# Editing an antibody Fv against an ACT domain-containing protein

The target is an ACT domain-containing protein from Nitrosopumilales: MGRLLKIFILLPDKPGALKEVVDEITAANANIVEVVHDRLSLDINAGSAGVTLSLETEGEKSAQELIQRLKDKQIQFKLMT

The starting Fv, numbered sequentially along each chain: VH: EVQLQQSGPELVQPGASVKISCKTSGYTFTKLILHWVKQSHGKSLEWIGGINVYNDSTSYKQSFKDKATLTVDKSSSTAYMELNSLTSEDSAVYYCATTNSDYWGQGTLVTVSA VL: DILLTQSPAILSVSPGERVSFSCRASQSYYDNVHWFQQRINGSPRLLIEYTSFLKSGIPSRFSGSGSGTDFTLTINSVESEDIADYYCQQYGIFPQTFGSGTKLEIK

Predicted complex (target, then binder):
Amino acid sequence: MGRLLKIFILLPDKPGALKEVVDEITAANANIVEVVHDRLSLDINAGSAGVTLSLETEGEKSAQELIQRLKDKQIQFKLMT
Amino acid sequence: EVQLQQSGPELVQPGASVKISCKTSGYTFTKLILHWVKQSHGKSLEWIGGINVYNDSTSYKQSFKDKATLTVDKSSSTAYMELNSLTSEDSAVYYCATTNSDYWGQGTLVTVSA
Amino acid sequence: DILLTQSPAILSVSPGERVSFSCRASQSYYDNVHWFQQRINGSPRLLIEYTSFLKSGIPSRFSGSGSGTDFTLTINSVESEDIADYYCQQYGIFPQTFGSGTKLEIK
Repeated sequence: MGRLLKIFILLPDKPGALKEVVDEITAANANIVEVVHDRLSLDINAGSAGVTLSLETEGEKSAQELIQRLKDKQIQFKLMT
Repeated sequence: EVQLQQSGPELVQPGASVKISCKTSGYTFTKLILHWVKQSHGKSLEWIGGINVYNDSTSYKQSFKDKATLTVDKSSSTAYMELNSLTSEDSAVYYCATTNSDYWGQGTLVTVSA
Repeated sequence: DILLTQSPAILSVSPGERVSFSCRASQSYYDNVHWFQQRINGSPRLLIEYTSFLKSGIPSRFSGSGSGTDFTLTINSVESEDIADYYCQQYGIFPQTFGSGTKLEIK
């Protein structure tokens, strides 16, 4: 049974930034359902840009693995409900 | 291991300014968003503002816009918060922390005395 | 601004008891909270992120739950080292806010 998550990810303005994120999502056995370009100005730190992804995960363990993978790669993010 | 090392305690007079440092290690500095938090006398924590180290973009809680100025020095991997026009209401412990609050500095005590 | 109301202000329990900390948000939107422990003279220490995710290295007696506006931190069996202040935090809606805190005392 899939589980839906939203995640905001801060992307540096350089080539390959999104690919690195997608690779980690794939490694955590999650599927990208929707991509929404967004700004972080109202959430974590105003004036920052990023992307919001809707993901389908295998469950809570997969979501926790994704969090740890992003932290290990020093990717700034915020998990949303 | 990520570490945030803050400058030492400050005893200052009303009307003065103080600049608190937060030196980082164990993380690529330009990937950080750092934020600063005030805690008065072991009470609730209050968010002051944050800075995106990559592009120097800042945001502040409205009540701190005229009180605090956040900057970074990329060459030394150090973030700074300057507090101006100090009053006794500014006496507190000030922390720097990472975006997800995974890592916190040890805190800097600022005491404003008459 | 999202107001986080923590109650009670002080919890006093015996070692080995189960204790729960309440955090209530003034509105629901991007509704995760994060829980911190602060021992006397210490810095805040992240325990639970995103409502229920136990941070690596935190004892499994800590757990988090909740949704909407009502969130709970639970210590299944309190130990003497758990004497501290506990705070909830949100950063889903600008500006970030913290709860008023609950002090845990052990008899």

Every structure and effect described here comes from computational prediction rather than measurement.

## Step 1: VH I51L and VH N100G with VL F53A

What happens when three CDRs change at once?

Result: The variant ranks far worse, with no reliable pose. VH Ile51 and VH Asn100 make little or no target contact in the baseline, whereas VL Phe53 lies against target Glu60, Ala63, Gln64 and Ile67. Removing that ring from the helix surface is a plausible cause, though it is not tested alone.

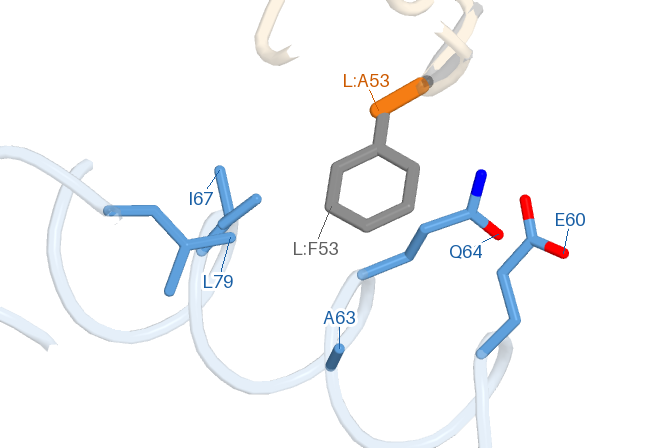
VL F53A overlaid on the baseline pose near target Glu60, Gln64 and Ile67, with the old side chain gray, the new one orange and the target blue. Here and below, any dashes link polar atoms that lie close in one sampled model; the discussion ignores those that don't recur across predictions.

## Step 2: VH I33T with VL F53T/F94L

Can smaller side chains replace three hydrophobic ones?

Result: The set is computed to be highly unfavorable, and the complex becomes uncertain. In the baseline, VH Ile33 rests on target Leu10 and Asn45, while VL Phe94 only grazes target Asp43. Threonine offers less nonpolar surface at both VH 33 and VL 53, which may matter.

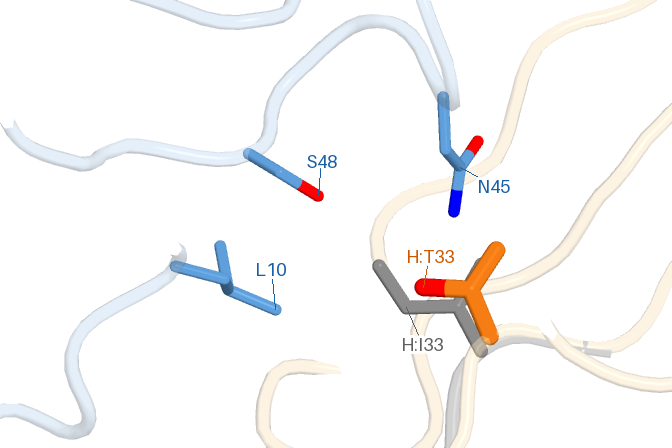
VH I33T on the baseline pose, near target Leu10, Asn45 and Ser48.

## Step 3: VH T99N/N100S

How does a polar exchange in CDR-H3 fare?

Result: It ranks better and becomes the baseline. VH Asn99 keeps the threonine's hydrogen bond to target Gln76 but gives up its contact with target Ile44. VH Ser100 brushes target Lys71 instead of Phe77, and VH Ile33 now leans on target Gln76. A closer fit around that glutamine may explain the gain.

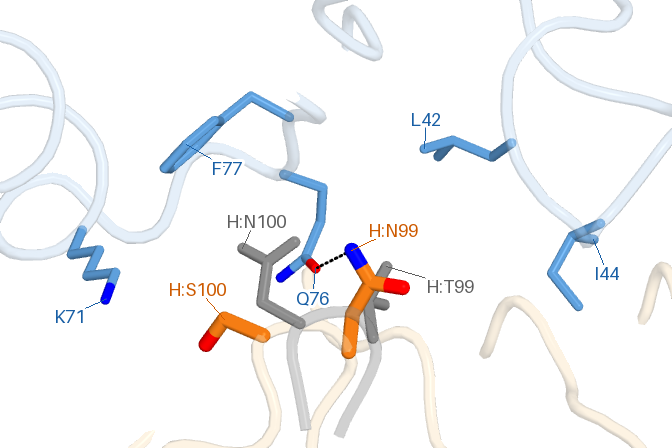
VH T99N/N100S with target Ile44, Lys71, Gln76 and Phe77.

## Step 4: VH I33S with VL Q96D

What do a serine in CDR-H1 and an aspartate in CDR-L3 bring?

Result: Binding is predicted to weaken sharply, and no dependable pose emerges. Serine has little bulk to replace VH Ile33 against target Leu10 and Gln76. VL Gln96 has no consistent target contact, but a new charge there could disturb the Fv itself.

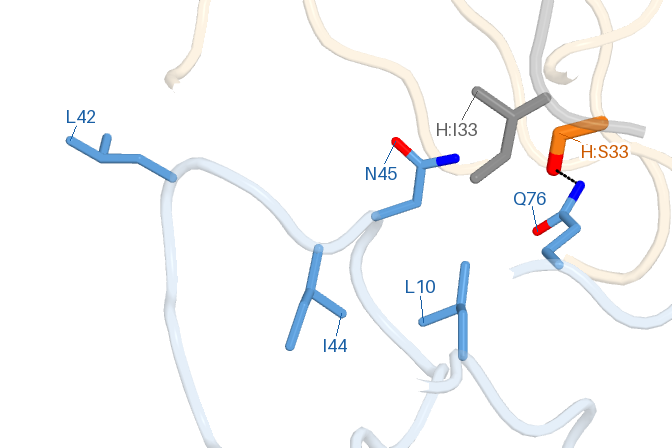
VH I33S near target Leu10, Ile44 and Gln76.

## Step 5: VH I51E/N55H with VL Y50I

What follows from editing the second CDR of both chains?

Result: This combination ranks much worse and cannot be placed confidently. Baseline VL Tyr50 covers target Ile67, Phe77 and Leu79 and hydrogen bonds to the Leu79 backbone, a bond an isoleucine side chain cannot make. Histidine may also disrupt VH Asn55's bond to the target Gly47 backbone, while VH Glu51 puts charge at a noncontacting, normally hydrophobic position.

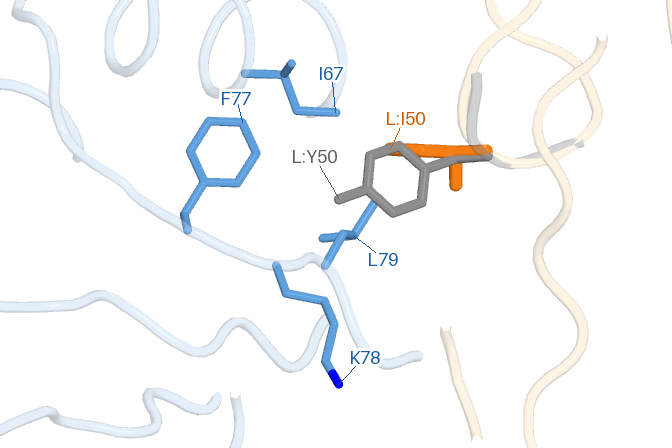
VL Y50I on the baseline pose, beside target Ile67, Phe77 and Leu79.

## Step 6: VH K31L/G50Y

Does more hydrophobic character suit VH?

Result: The pair is computed to be very unfavorable, leaving the binding mode unresolved. Baseline VH Lys31 sits against target Gln74 and bonds through its backbone to target Gln76, a polar setting that may suit leucine poorly. VH Gly50 has no lasting target contact, but a tyrosine there could crowd its neighbors.

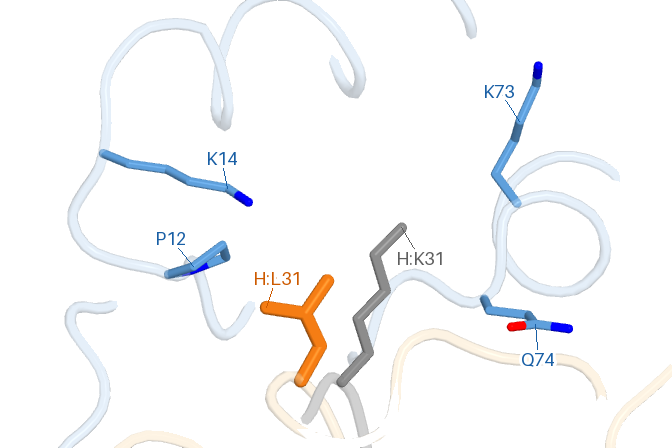
VH K31L near target Lys14, Lys73 and Gln74.

## Step 7: VH Y27N with VL F94D

Can two aromatics give way to polar residues?

Result: The design ranks worse. VH Asn27 still touches target Gln74 but lacks the tyrosine's hydrogen bond to target Gln76. VL Asp94 brings negative charge near target Asp43, a likely repulsion. VL Tyr30 gains contact with target Met80, but VL Tyr50 loses its bond to target Leu79 and VL Tyr91 its packing on target Lys78.

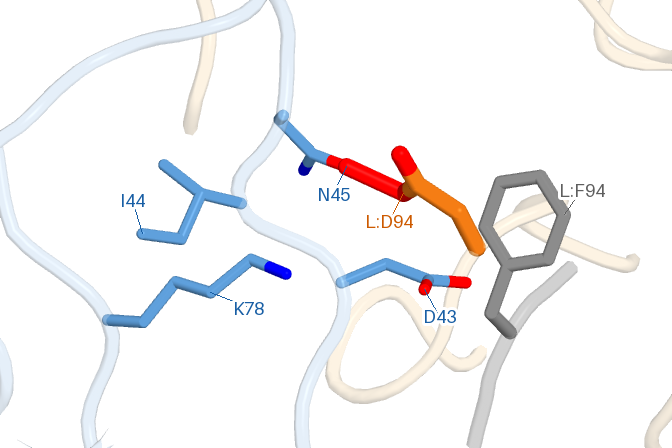
VL F94D near target Asp43, Ile44 and Lys78.

## Step 8: VH L32N with VL F53H

How do an amide in CDR-H1 and an imidazole in CDR-L2 perform?

Result: Predicted binding weakens greatly, with no trustworthy pose. VH Leu32 only skims target Gln76 in the baseline. Histidine keeps a ring at VL 53, but a smaller, more polar one that may cover target Glu60, Gln64 and Ile67 less well.

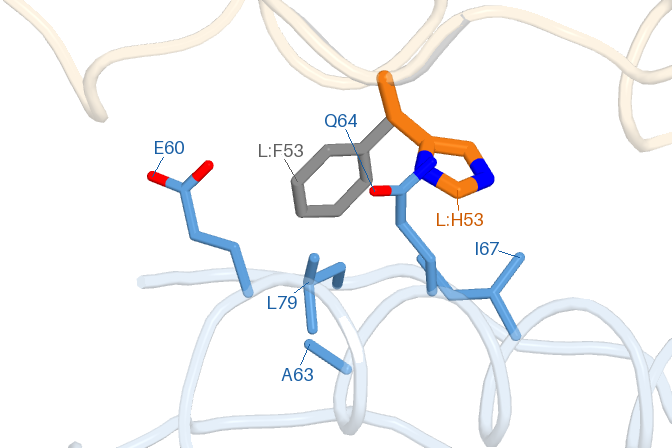
VL F53H on the baseline pose, facing target Glu60, Gln64 and Ile67.

## Step 9: VH L32D with VL Y30E/L54R

What is the effect of three new charges?

Result: They are predicted to strengthen binding and are carried forward. VL Glu30 forms a backbone hydrogen bond to target Thr81, where tyrosine had no steady contact. VH Asp32 and VL Arg54 remain peripheral, like the leucines they replace.

Elsewhere, VH Lys31 gains a bond to the target Lys73 backbone, VH Asn99 settles against target Gln76, and VL Tyr50 against target Lys78. VH Tyr27 loses its bond to target Gln76, and VH Thr28 its side-chain bond to target Gln74. No new salt bridge appears, so the benefit may be indirect.

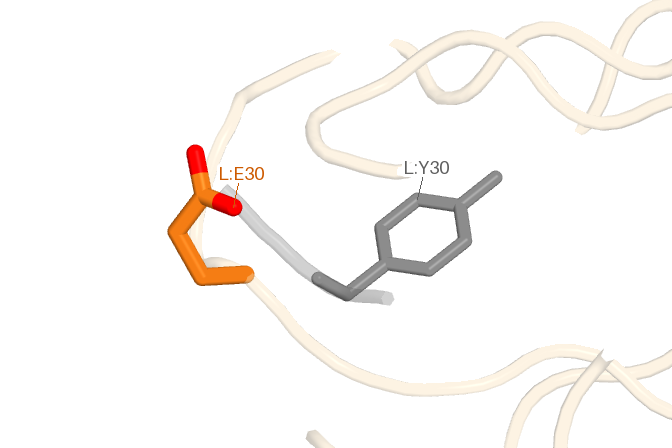
VL Y30E, with no target residue close enough to be drawn.

## Step 10: VH T28S/D102S

Will serine serve in both CDR-H1 and CDR-H3?

Result: The pair is computed to be unfavorable. VH Ser28 preserves the backbone bond to target Gln74. VH Ser102, however, hardly reaches target Lys71, where aspartate made a salt bridge. Losing that charge pair is the likelier cause.

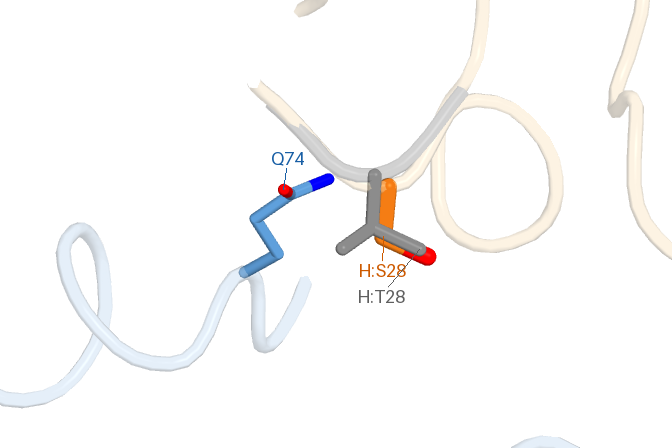
VH T28S beside target Gln74.

## Step 11: VH K31N with VL Y91G

What comes of shortening residues in CDR-H1 and CDR-L3?

Result: This variant ranks worse than the baseline. VH Asn31 retains the contacts with target Gln74 and Gln76 but loses the lysine's bond to the target Lys73 backbone. VL Gly91 has no ring to lay along target Lys78, and VL Tyr50 stops packing there too. Either edit could contribute.

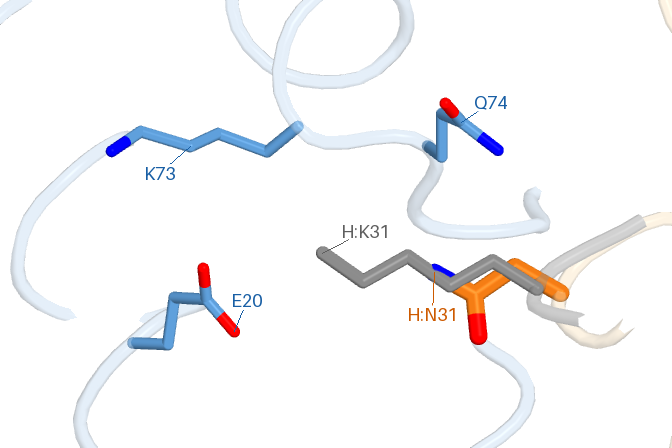
VH K31N near target Glu20, Lys73 and Gln74.

## Step 12: VH S57Y with VL P95S

How does adding a CDR-H2 ring while removing a CDR-L3 proline play out?

Result: The pair is computed to be favorable and joins the baseline. VH Tyr57 rests on target Ala46, which serine only grazed. Neither proline nor serine at VL 95 makes steady contact, yet VL Ile93 gains target Phe8 and Phe77, and VL Asp31 forms a salt bridge with target Lys78. VH Ser59 loses its packing on target Ile44, and VL Phe94 on target Asp43. Removing proline may let CDR-L3 resettle, though the two edits cannot be separated.

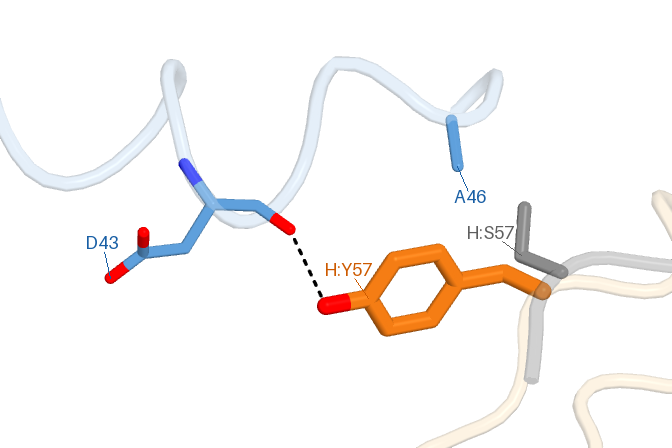
VH S57Y with target Asp43 and Ala46.

## Step 13: VL D31E/F53R/I93P

What if every VL CDR receives an edit?

Result: The ranking is far worse, and the pose is unreliable. Glutamate lengthens the VL Asp31 side chain that pairs with target Lys78. Arginine at VL 53 could in principle meet target Glu60, but sacrifices the phenyl ring on target Ile67. Proline constrains the backbone where VL Ile93 fits against target Phe8, Leu10 and Phe77.

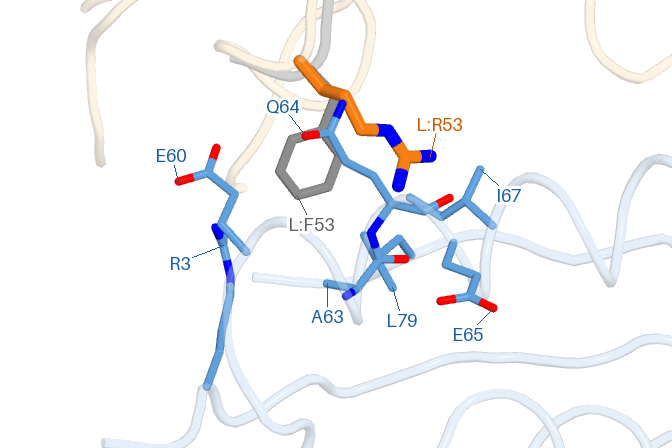
VL F53R on the baseline pose, near target Glu60, Gln64 and Ile67.

## Step 14: VH Y27M/T28G with VL N32H

How does the Fv respond to edits in both first CDRs?

Result: Binding is predicted to weaken substantially. VL His32 packs against target Met80 and Thr81, which asparagine only brushed, and VH Gly28 keeps the backbone bond to target Gln74. But VH Met27 scarcely touches that glutamine, VH Asn55 loses its bond to target Ser48, and VL Tyr50 and VL Tyr91 both stop packing on target Lys78. The added contact may come at the expense of the wider fit.

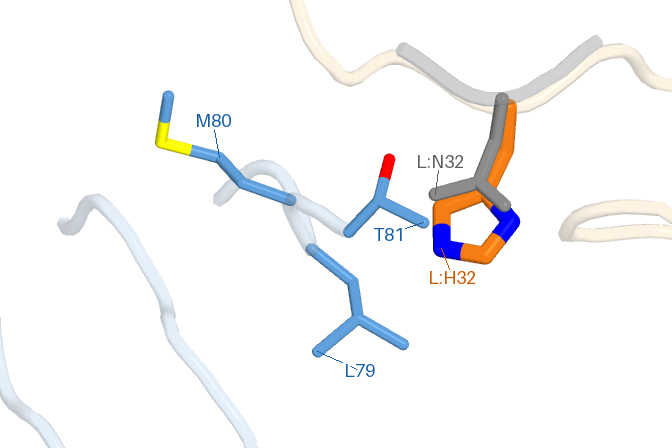
VL N32H beside target Leu79, Met80 and Thr81.

## Step 15: VH D102W with VL E49A/I93D

What happens when two acids are removed and another is introduced?

Result: The combination ranks much worse, with no convincing pose. Baseline VH Asp102 and framework residue VL Glu49 both form salt bridges with target Lys71, which neither replacement can do. VL Asp93 also puts charge where isoleucine met the nonpolar target Phe8, Leu10 and Phe77.

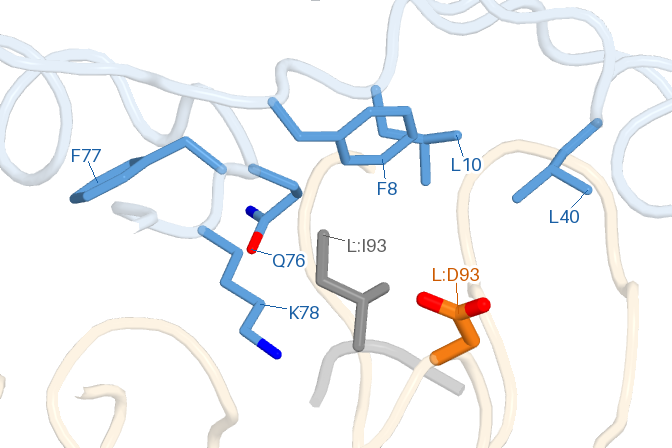
VL I93D on the baseline pose, near target Phe8, Leu10 and Phe77.

## What this target wants

The best design comes from step 12 and carries VH L32D/S57Y/T99N/N100S with VL Y30E/L54R/P95S. It ranks far better than the start, with a confidently predicted interface.

Its sequence is: VH: EVQLQQSGPELVQPGASVKISCKTSGYTFTKDILHWVKQSHGKSLEWIGGINVYNDYTSYKQSFKDKATLTVDKSSSTAYMELNSLTSEDSAVYYCATNSSDYWGQGTLVTVSA VL: DILLTQSPAILSVSPGERVSFSCRASQSYEDNVHWFQQRINGSPRLLIEYTSFRKSGIPSRFSGSGSGTDFTLTINSVESEDIADYYCQQYGIFSQTFGSGTKLEIK

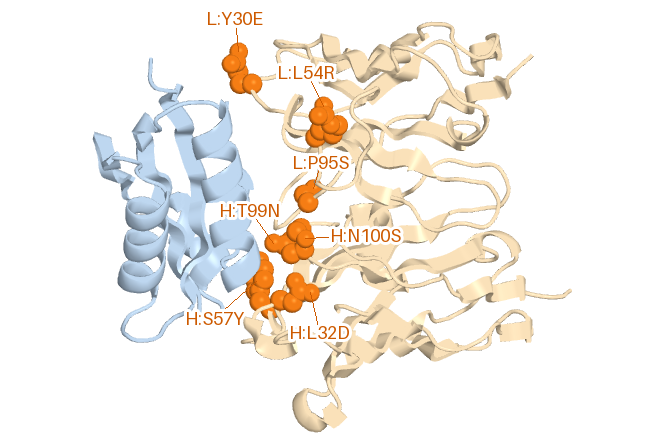
The final complex, with the target pale blue, the binder pale orange and side chains that differ from the start as orange spheres.

The predictions favor acids facing the target's lysines: VH Asp102 and VL Glu49 at Lys71, and VL Asp31 at Lys78.

They also favor generous hydrophobic coverage. VL Phe53 lies on the target helix around Ile67, VL Tyr50 and VL Tyr91 meet the target strand around Lys78, and VL Ile93 and VL Phe94 cover the target patch around Leu10. VH Ile33 supplies bulk against target Gln76, and VH Tyr27 and VH Tyr57 rest on target Gln74 and Ala46.

Hydrogen bonds complete the modelled fit, from VH Lys31 to the target Lys73 backbone, VH Asn99 to target Gln76, and VH Asn55 to target Ser48.

Every step combines edits, so single-position advice remains an inference. The predictions argue against replacing VL Phe53 or VH Ile33 with smaller or more polar residues, stripping the VL tyrosines at 50 and 91, removing Lys71's acidic partners, or placing aspartate at VL 93 or 94. The favorable steps instead edit lightly contacting positions or preserve an existing hydrogen bond.